A binder for this site on CoA transferase from Actinomycetes faced a problem of mixed chemistry. Aliphatic and aromatic side chains from helices and strands lay close to aspartates and arginines, so covering the nonpolar surface also meant accommodating charged groups that are costly to remove from water.

The target sequence, possibly a single domain of the enzyme: MNAVSPQSTAPLHGLTVIDLSLTTPGAYASVFLADAGADVIMIEPPTGNPMRKVTGWPALARGKKSVTLDLRRDTGLARLHDLLRDADVLITTSRPAVLERMGLTPGQLAELNPRLVSASITGWGTT

The starting nanobody: QVQLQESGGGLVQAGGSLRLSCAASGITSDLYLWAWYRQTPGKQRERIAIITSIGIIKYVDSVKGRFTISRDDAKNTMYLQMNSLIPEDTAVYYCNLYVKEGSETSNFWGRGTQVTVSS

This is the structural model for those sequences.
């Protein structure tokens, strides 16, 4: 007797990731999260993600949704903060000073969404 | 072939502590996700903690503040420190490893280790 079993739920199913990465290491990490079942929302500037011009871009974009926000403007930042209120994970590749200008310091993120976890893929650290 | 070996389960009185370990052999990837799951009879496995190679750590509410997931990359080992245990924590605990090698992903499970918390 052969029973048909449903597929197992992917390990990150039910998690939402906001992907601010504009570098290949960040994009590779976030596509891994998408492959693991997370709902990954890539944030692009109005001019588009600069990595769209690299060979292999489709593999770095696989499984992601895209939202265009101008984070140099208050309206774009407000929209980003709205998305972060409902997210589980934030992926960043920006330096700490840039994150501070965006309202994304560890303290600000904790006030915005205490359950949000951020990962910085920069190699410079957060101190 | 990656193989996972859990250890550290057992019987403990309520309020006590246990440390679970999950050792892996054969991983060479920079991108991985470790998880602890637990299962009580008649229920589905519940994901209770995750730790990723990129620094993401998350817990379910029922264990937050009492359990700590960690890893030692040199030993390819994940840990779960379980403090302030209550009878409701009684379950089979499974480790899980999800690994990306190039474009391929693989999902591995341990056999499980019993944790029993007596009142």
């Amino acid at each position: 007797m052969n029973a048909v079993s449903p597929q197992s739920t992917a390990p990150l199913h039910g998690l939402t990731v906001i992907d601010l990465s504009l570098t290949t290491p960040g994009a590779y990490a976030s596509v891994f999260l998408a492959d693991a079942g997370a709902d990954v929302i890539m944030i692009e500037p109005p001019t588009g993600n600069p990595m769209r011009k690299v060979t292999g871009w489709p593999a770095l974009a696989r499984g992601k949704k895209s939202v265009t926000l101008d984070l140099r403007r208050d309206t774009g930042l407000a929209r980003l903060h709205d998305l972060l209120r409902d997210a589980d994970v934030l992926i960043t590749t920006s330096r700490p000073a840039v994150l501070e200008r965006m309202g994304l310091t560890p303290g600000q993120l904790a006030e915005l969404n205490p359950r949000l976890v951020s990962a910085s893929i920069t190699g410079w650290g957060t101190t | 072939q990656v193989q996972l070996q859990e250890s550290g389960g057992g019987l403990v009185q309520a309020g006590g502590s246990l440390r679970l370990s999950c050792a892996a052999s054969g991983i060479t990837s920079d991108l991985y996700l470790w998880a602890w799951y637990r299962q009580t009879p008649g229920k589905q496995r519940e994901r209770i903690a995750i730790i990723t190679s990129i620094g993401i750590i998350k817990y379910v509410d029922s264990v937050k503040g009492r359990f700590t997931i960690s890893r030692d990359d040199a030993k390819n080992t994940m840990y779960l420190q379980m403090n302030s245990l209550i009878p409701e924590d009684t379950a089979v605990y499974y480790c899980n490893l999800y690994v990306k090698e190039g474009s391929e992903t693989s999902n591995f499970w341990g056999r499980g280790t019993q944790v029993t918390v007596s009142s």

Residues were numbered sequentially along each chain, without an antibody numbering scheme. All structures and binding outcomes here came from computational prediction, and none was measured.

The first step was Ile50Lys in CDR2, where the isoleucine had only grazed target Leu12 and Leu15. Computed binding went down sharply, and the starting design remained the current lead. No reliable pose emerged, but a charge beside those leucines would plausibly have lost water without finding a partner.

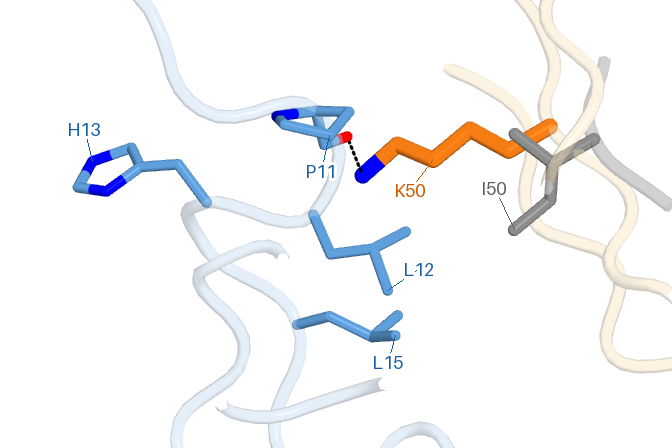
Ile50Lys near target Leu12 and Leu15, with the old side chain gray, the new one orange and target residues blue. Only one of the repeated predictions is pictured each time, with dashes for its possible hydrogen bonds; the text goes by what most predictions agree on, which may be fewer bonds.

Step 2, Leu33Trp, enlarged a CDR1 residue that had rested against target Leu12 and Phe32. The result was a large fall in computed binding, and the edit was dropped. The nanobody could not be placed with confidence, perhaps because the indole needed more room than the leucine had occupied.

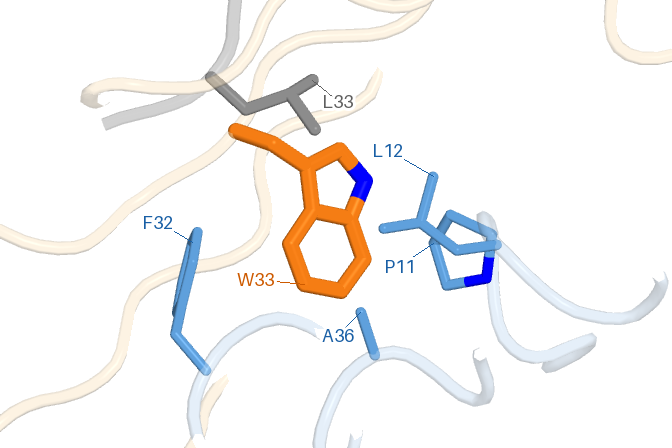
Binder Leu33Trp among target Pro11, Leu12, Phe32 and Ala36.

In step 3, Ile56Glu replaced a CDR2 side chain that had packed against target Leu33 and Val89. Computed binding dropped steeply, so the isoleucine stayed. There was no dependable pose to inspect, though burying a carboxylate against hydrocarbon was a likely cost.

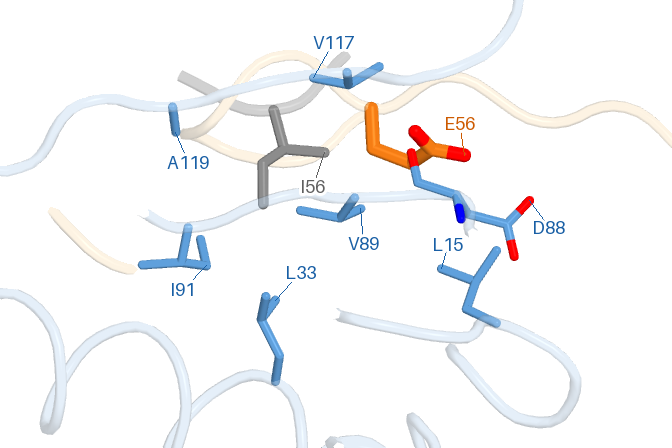
Ile56Glu with target Leu33, Asp88, Val89 and Val117.

Step 4 paired Ile56Pro with Tyr98Met in CDR3. The isoleucine had touched target Leu33 and Val89, while the tyrosine had covered target Pro11, Phe32, Asp35 and Ala36 and hydrogen-bonded to the Asp35 backbone. Computed binding hardly moved, and neither edit was kept. In a shifted pose, Pro56 held on to Val89 and Met98 to Pro11, Phe32 and Ala36. Binder Lys58 lost its salt bridge to target Asp88, while framework Arg47 gained a hydrogen bond to the backbone of target Ala10. Both replacements may have preserved enough nonpolar contact to be tolerated.

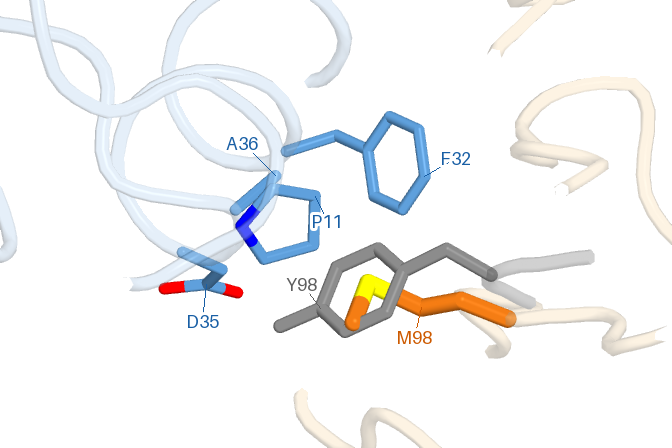
Tyr98Met beside target Pro11, Phe32, Asp35 and Ala36.

Step 5 was Leu31Met in CDR1, where the leucine had lain against target Tyr28 and Phe32. Computed binding went up, and this design became the current lead. Methionine touched the same helix residues, so the contacts alone did not explain the gain. Its flexible chain and polarizable sulfur may have fitted the aromatic rings more closely.

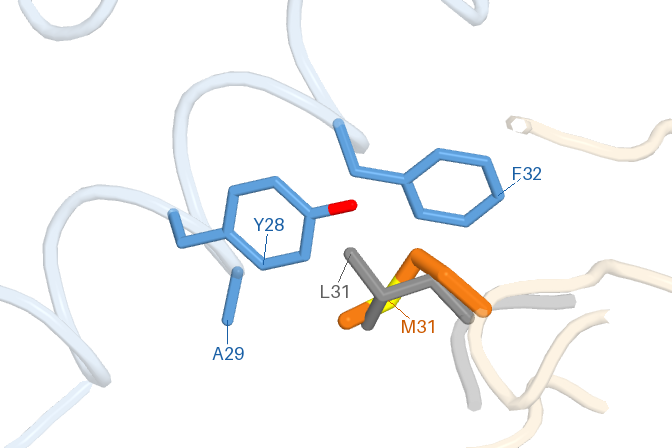
Leu31Met with target Tyr28, Ala29 and Phe32.

Step 6 combined Ile56Glu and Ile57Leu in CDR2. Ile56 had contacted target Leu33 and Val89, whereas Ile57 had merely brushed target Val117. Computed binding fell far below that of the current lead, and the pair was discarded. The pose moved, bringing Leu57 onto target Leu12 and leaving Glu56 with only a faint contact to Val117. Given step 3, the glutamate was the likelier cause.

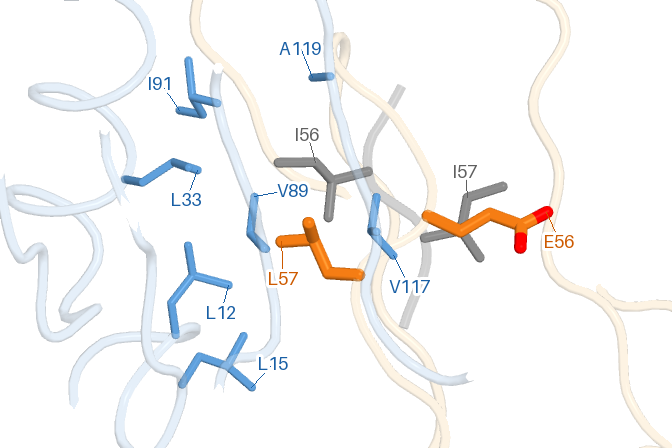
Ile56Glu and Ile57Leu near target Leu12, Leu33, Val89 and Val117.

Step 7 brought Ile54Leu and Lys58Leu into CDR2. Ile54 had touched target Ala29, Leu33 and Ile121. Lys58 had packed against target Asp88 and Val117, forming a salt bridge with Asp88 and a hydrogen bond to the backbone of target Arg115, whose positive charge lay near its own. Computed binding rose, and both edits joined Met31 in the current lead. In the adjusted pose, Leu54 kept Ala29 and Leu33, Leu58 lay on target Val89 and Val117, and binder Ile56 reached target Ala119. Nonpolar packing and relief of charge repulsion may have outweighed the lost polar bonds, although neither edit was tested alone.

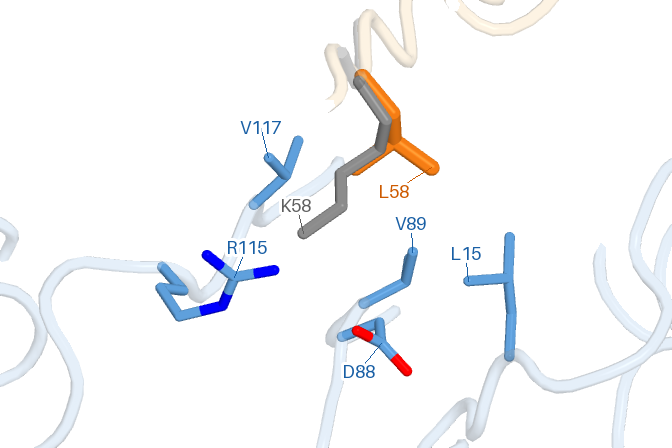
Lys58Leu among target Asp88, Val89, Arg115 and Val117.

Step 8 made Tyr32Glu in CDR1 and Asn107Asp in CDR3. The tyrosine had skimmed target Phe32, and the asparagine had made no lasting contact. Computed binding went down, and the edits were set aside. Asp107 grazed target Thr9, and binder Glu32, Thr52 and Leu54 met Phe32, but binder Met31, Leu33 and Tyr98 lost that ring. The rearranged packing was possibly poorer, with neither acid singled out as the cause.

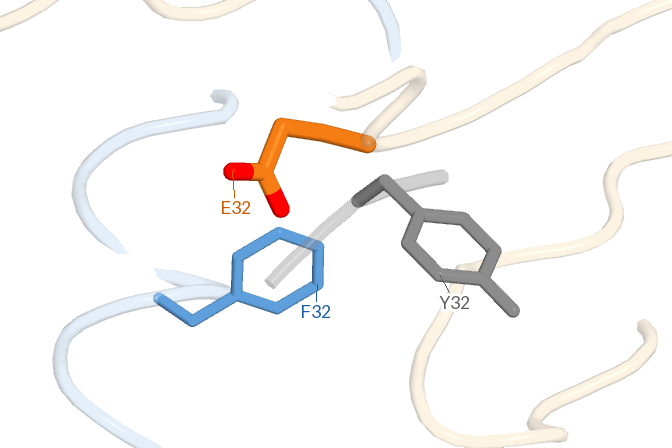
Binder Tyr32Glu next to target Phe32.

In step 9, Ile50Thr accompanied the reversion Leu54Ile. Ile50 had by then settled against target Leu12, and Leu54 against target Ala29 and Leu33. A steep decline in computed binding left the current lead in place. The pose shifted, with Ile54 retaining those partners but Thr50 scarcely reaching Leu12. This suggested that the smaller, more polar threonine was the main liability, without proving it.

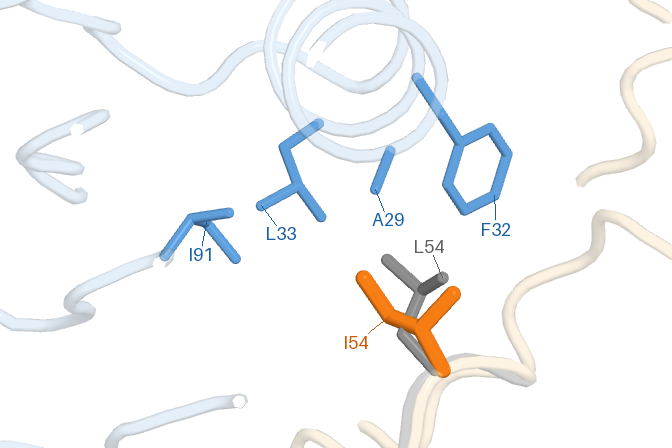
Leu54Ile with target Ala29, Phe32, Leu33 and Ile91.

Step 10, Tyr98His, changed the ring that had covered target Pro11, Phe32 and Ala36 and bonded to the backbone of target Asp35. Computed binding stayed about level, and tyrosine was retained. Histidine kept only Pro11 and Phe32, but the pose changed so that binder Met31 reached target Ala29 and framework Tyr37 hydrogen-bonded to the backbone of target Thr9. These gains may have offset the losses.

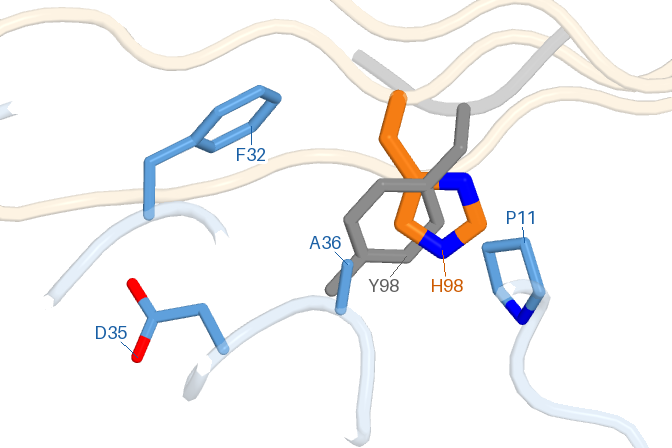
Tyr98His near target Pro11, Phe32, Asp35 and Ala36.

Step 11 applied Leu33Glu to the binder leucine nestled among target Pro11, Leu12 and Phe32. It sent computed binding far down and was not kept. No credible pose was found. Alongside the tryptophan result, this suggested a nonpolar recess that accepted neither charge nor much extra bulk.

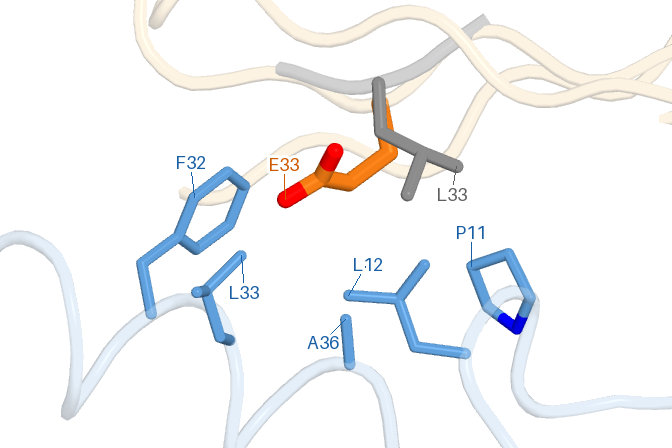
Binder Leu33Glu with target Pro11, Leu12 and Phe32.

Step 12 introduced aromatic rings through Leu33Tyr and Leu58Phe. The first leucine had touched target Pro11, Leu12 and Phe32, and the second target Val117. Computed binding went down heavily, so both leucines stayed. Without a trustworthy pose, crowding at binder position 33 was only an inference from step 2, and the effect of Phe58 remained unknown.

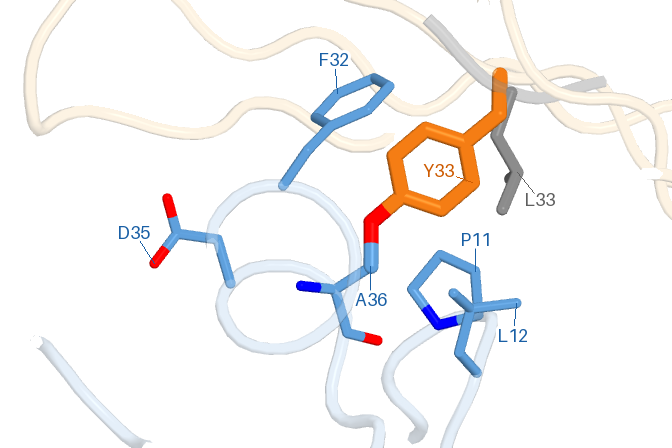
Binder Leu33Tyr among target Pro11, Leu12, Phe32 and Asp35.

Step 13 was Thr105Asn, at a CDR3 threonine that had no persistent target contact in the current lead. Computed binding increased, and the edit was carried forward. Asn105 hydrogen-bonded to target Asp35 and binder Tyr98 regained packing there, while binder Lys100 lost its salt bridge to that aspartate. The amide, reaching farther than the threonine hydroxyl, probably offered a better-placed donor.

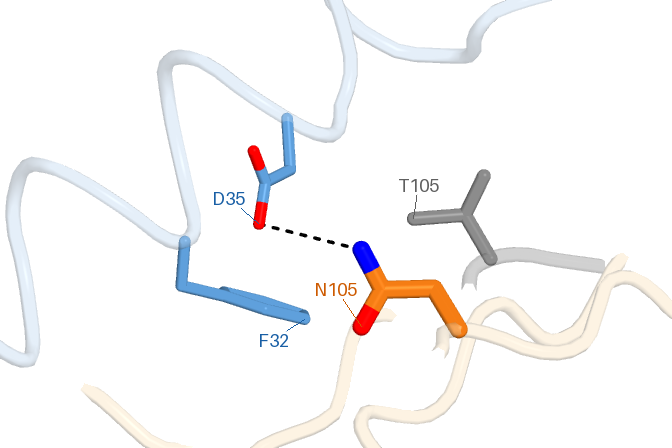
Thr105Asn beside target Phe32 and Asp35.

In step 14, Ile50Phe enlarged the side chain resting on target Leu12. The loss in computed binding was large, and isoleucine stayed. Phenylalanine reached both Leu12 and target Leu15, but binder Leu33 came off target Pro11, and binder Leu54 and Ile56 came off target Leu33. The ring seemed to gain local contact by disturbing the surrounding fit.

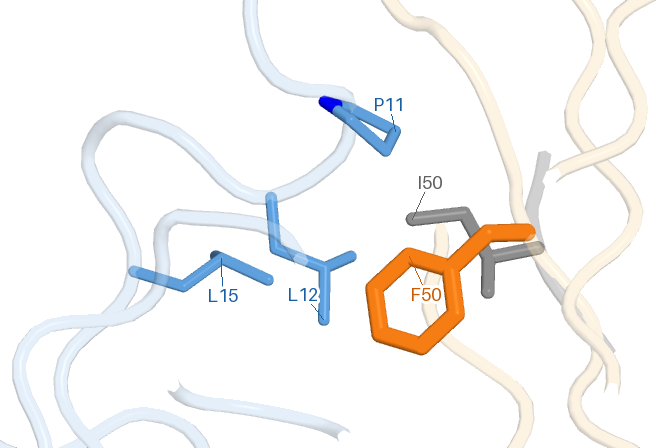
Ile50Phe with target Pro11, Leu12 and Leu15.

Step 15 joined Leu54Val with Ile57Leu. Leu54 had packed against target Ala29 and Leu33, and Ile57 had lightly touched target Val117. Computed binding was essentially unchanged, and the current lead stood. Val54 met target Ile121 instead, Leu57 remained marginal, and binder Ile56 lost target Leu33. Position 54 apparently had alternative nonpolar partners within reach.

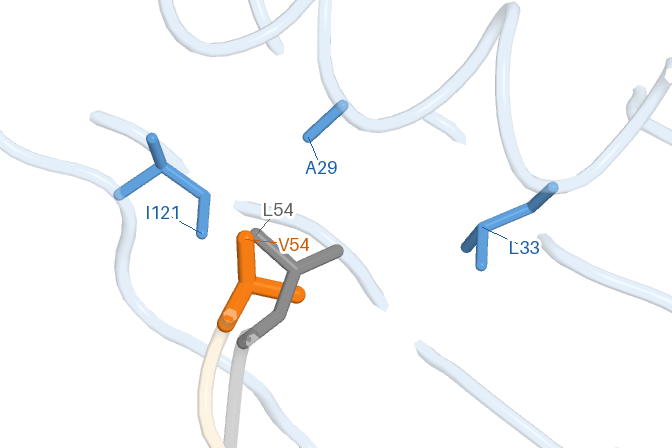
Leu54Val near target Ala29, Leu33 and Ile121.

Step 16 made Asn96Arg and Asn105Ile in CDR3. Asn96 had just reached target Pro11, and Asn105 had hydrogen-bonded to target Asp35. Computed binding held roughly steady, and neither edit was adopted. Ile105 made no stable contact, but Arg96 lay against Pro11 and bonded to the backbone of target Thr9, while binder Lys100 recovered its salt bridge with Asp35. These contacts may have compensated for the missing amide.

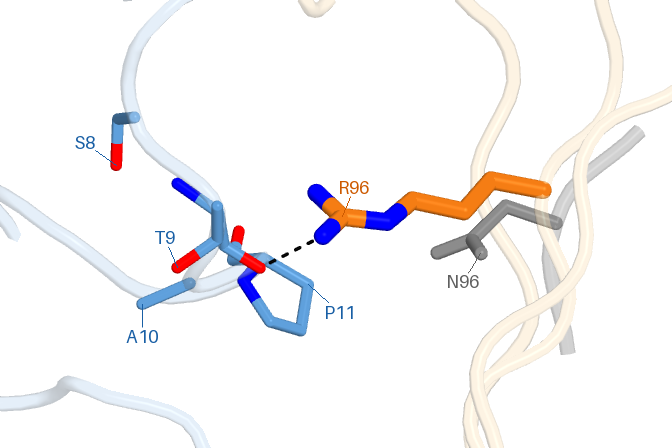
Asn96Arg along target Ser8, Thr9, Ala10 and Pro11.

Step 17, Leu58Asn, put a polar group of similar size where leucine had covered target Val117. Computed binding plunged, and the edit was rejected. Asparagine touched target Leu15 instead. It presumably offered neither the nonpolar surface of leucine nor the reach and charge of the original lysine.

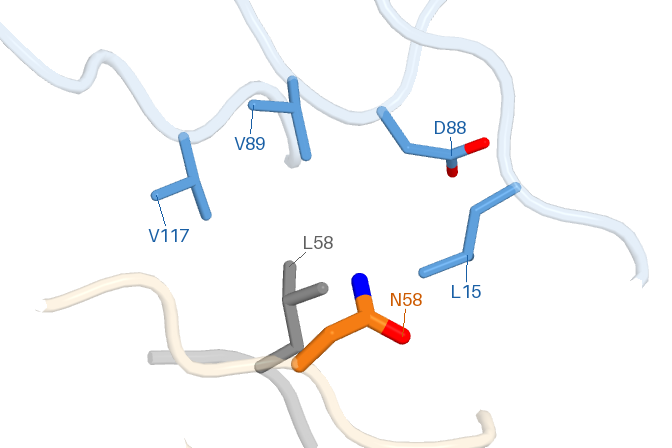
Leu58Asn among target Leu15, Asp88, Val89 and Val117.

Step 18 was Tyr98Ile. The tyrosine had spanned target Pro11, Phe32, Asp35 and Ala36, with a hydrogen bond to the Asp35 backbone. Computed binding went down, so tyrosine remained. Isoleucine kept only Pro11 and Phe32, and binder Asn105 lost its bond to Asp35, although the backbone of binder Ser103 gained one to target Arg62. Methionine and histidine had also given up the tyrosine's hydrogen bond with no net cost, so isoleucine's branched shape or the disturbance of Asn105, absent from those earlier designs, may have mattered more.

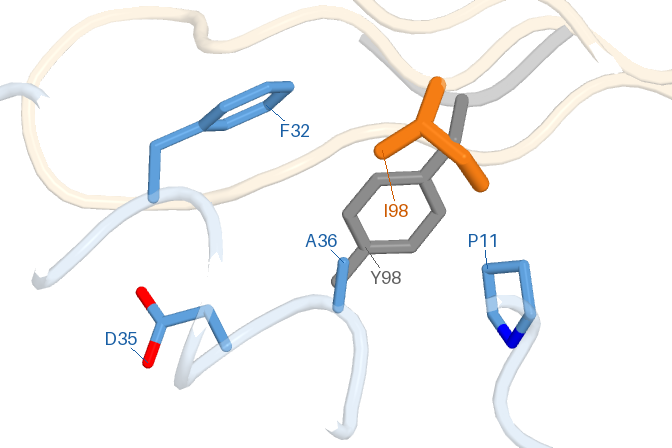
Tyr98Ile with target Pro11, Phe32, Asp35 and Ala36.

The best design overall came from step 13 and carried Leu31Met, Ile54Leu, Lys58Leu and Thr105Asn. Its computed binding was far above that of the start, and its interface was predicted with confidence.

Its sequence: QVQLQESGGGLVQAGGSLRLSCAASGITSDMYLWAWYRQTPGKQRERIAIITSLGIILYVDSVKGRFTISRDDAKNTMYLQMNSLIPEDTAVYYCNLYVKEGSENSNFWGRGTQVTVSS

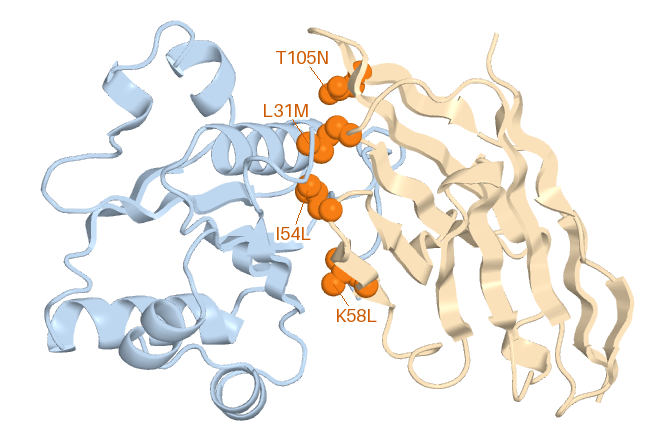
The whole final complex, with the target pale blue, the binder pale orange and side chains that differ from the start shown as orange spheres.

The predictions favored a binder built around medium-sized nonpolar side chains. Binder Leu33 and Ile50 covered target Leu12, Met31 lay on target Tyr28 and Phe32, and Leu54, Ile56 and Leu58 spanned the surface from target Ala29 and Leu33 to Val89, Val117 and Ala119. Polar contacts complemented this packing, with framework Arg47 bonding to the backbone of target Pro11 and His13, and Asn105 supplying a donor for target Asp35. Tyrosine suited binder position 98, although histidine did about as well in an earlier lead, and positions 54 and 57 appeared tolerant of aliphatic swaps.

The predictions argued against charge at binder positions 33, 50 and 56, aromatic bulk at 33 and 50, a short polar residue at 58, isoleucine at 98, and the paired acids at 32 and 107. They preferred side chains that fitted the nonpolar surface without displacing their neighbors, together with a polar partner for target Asp35.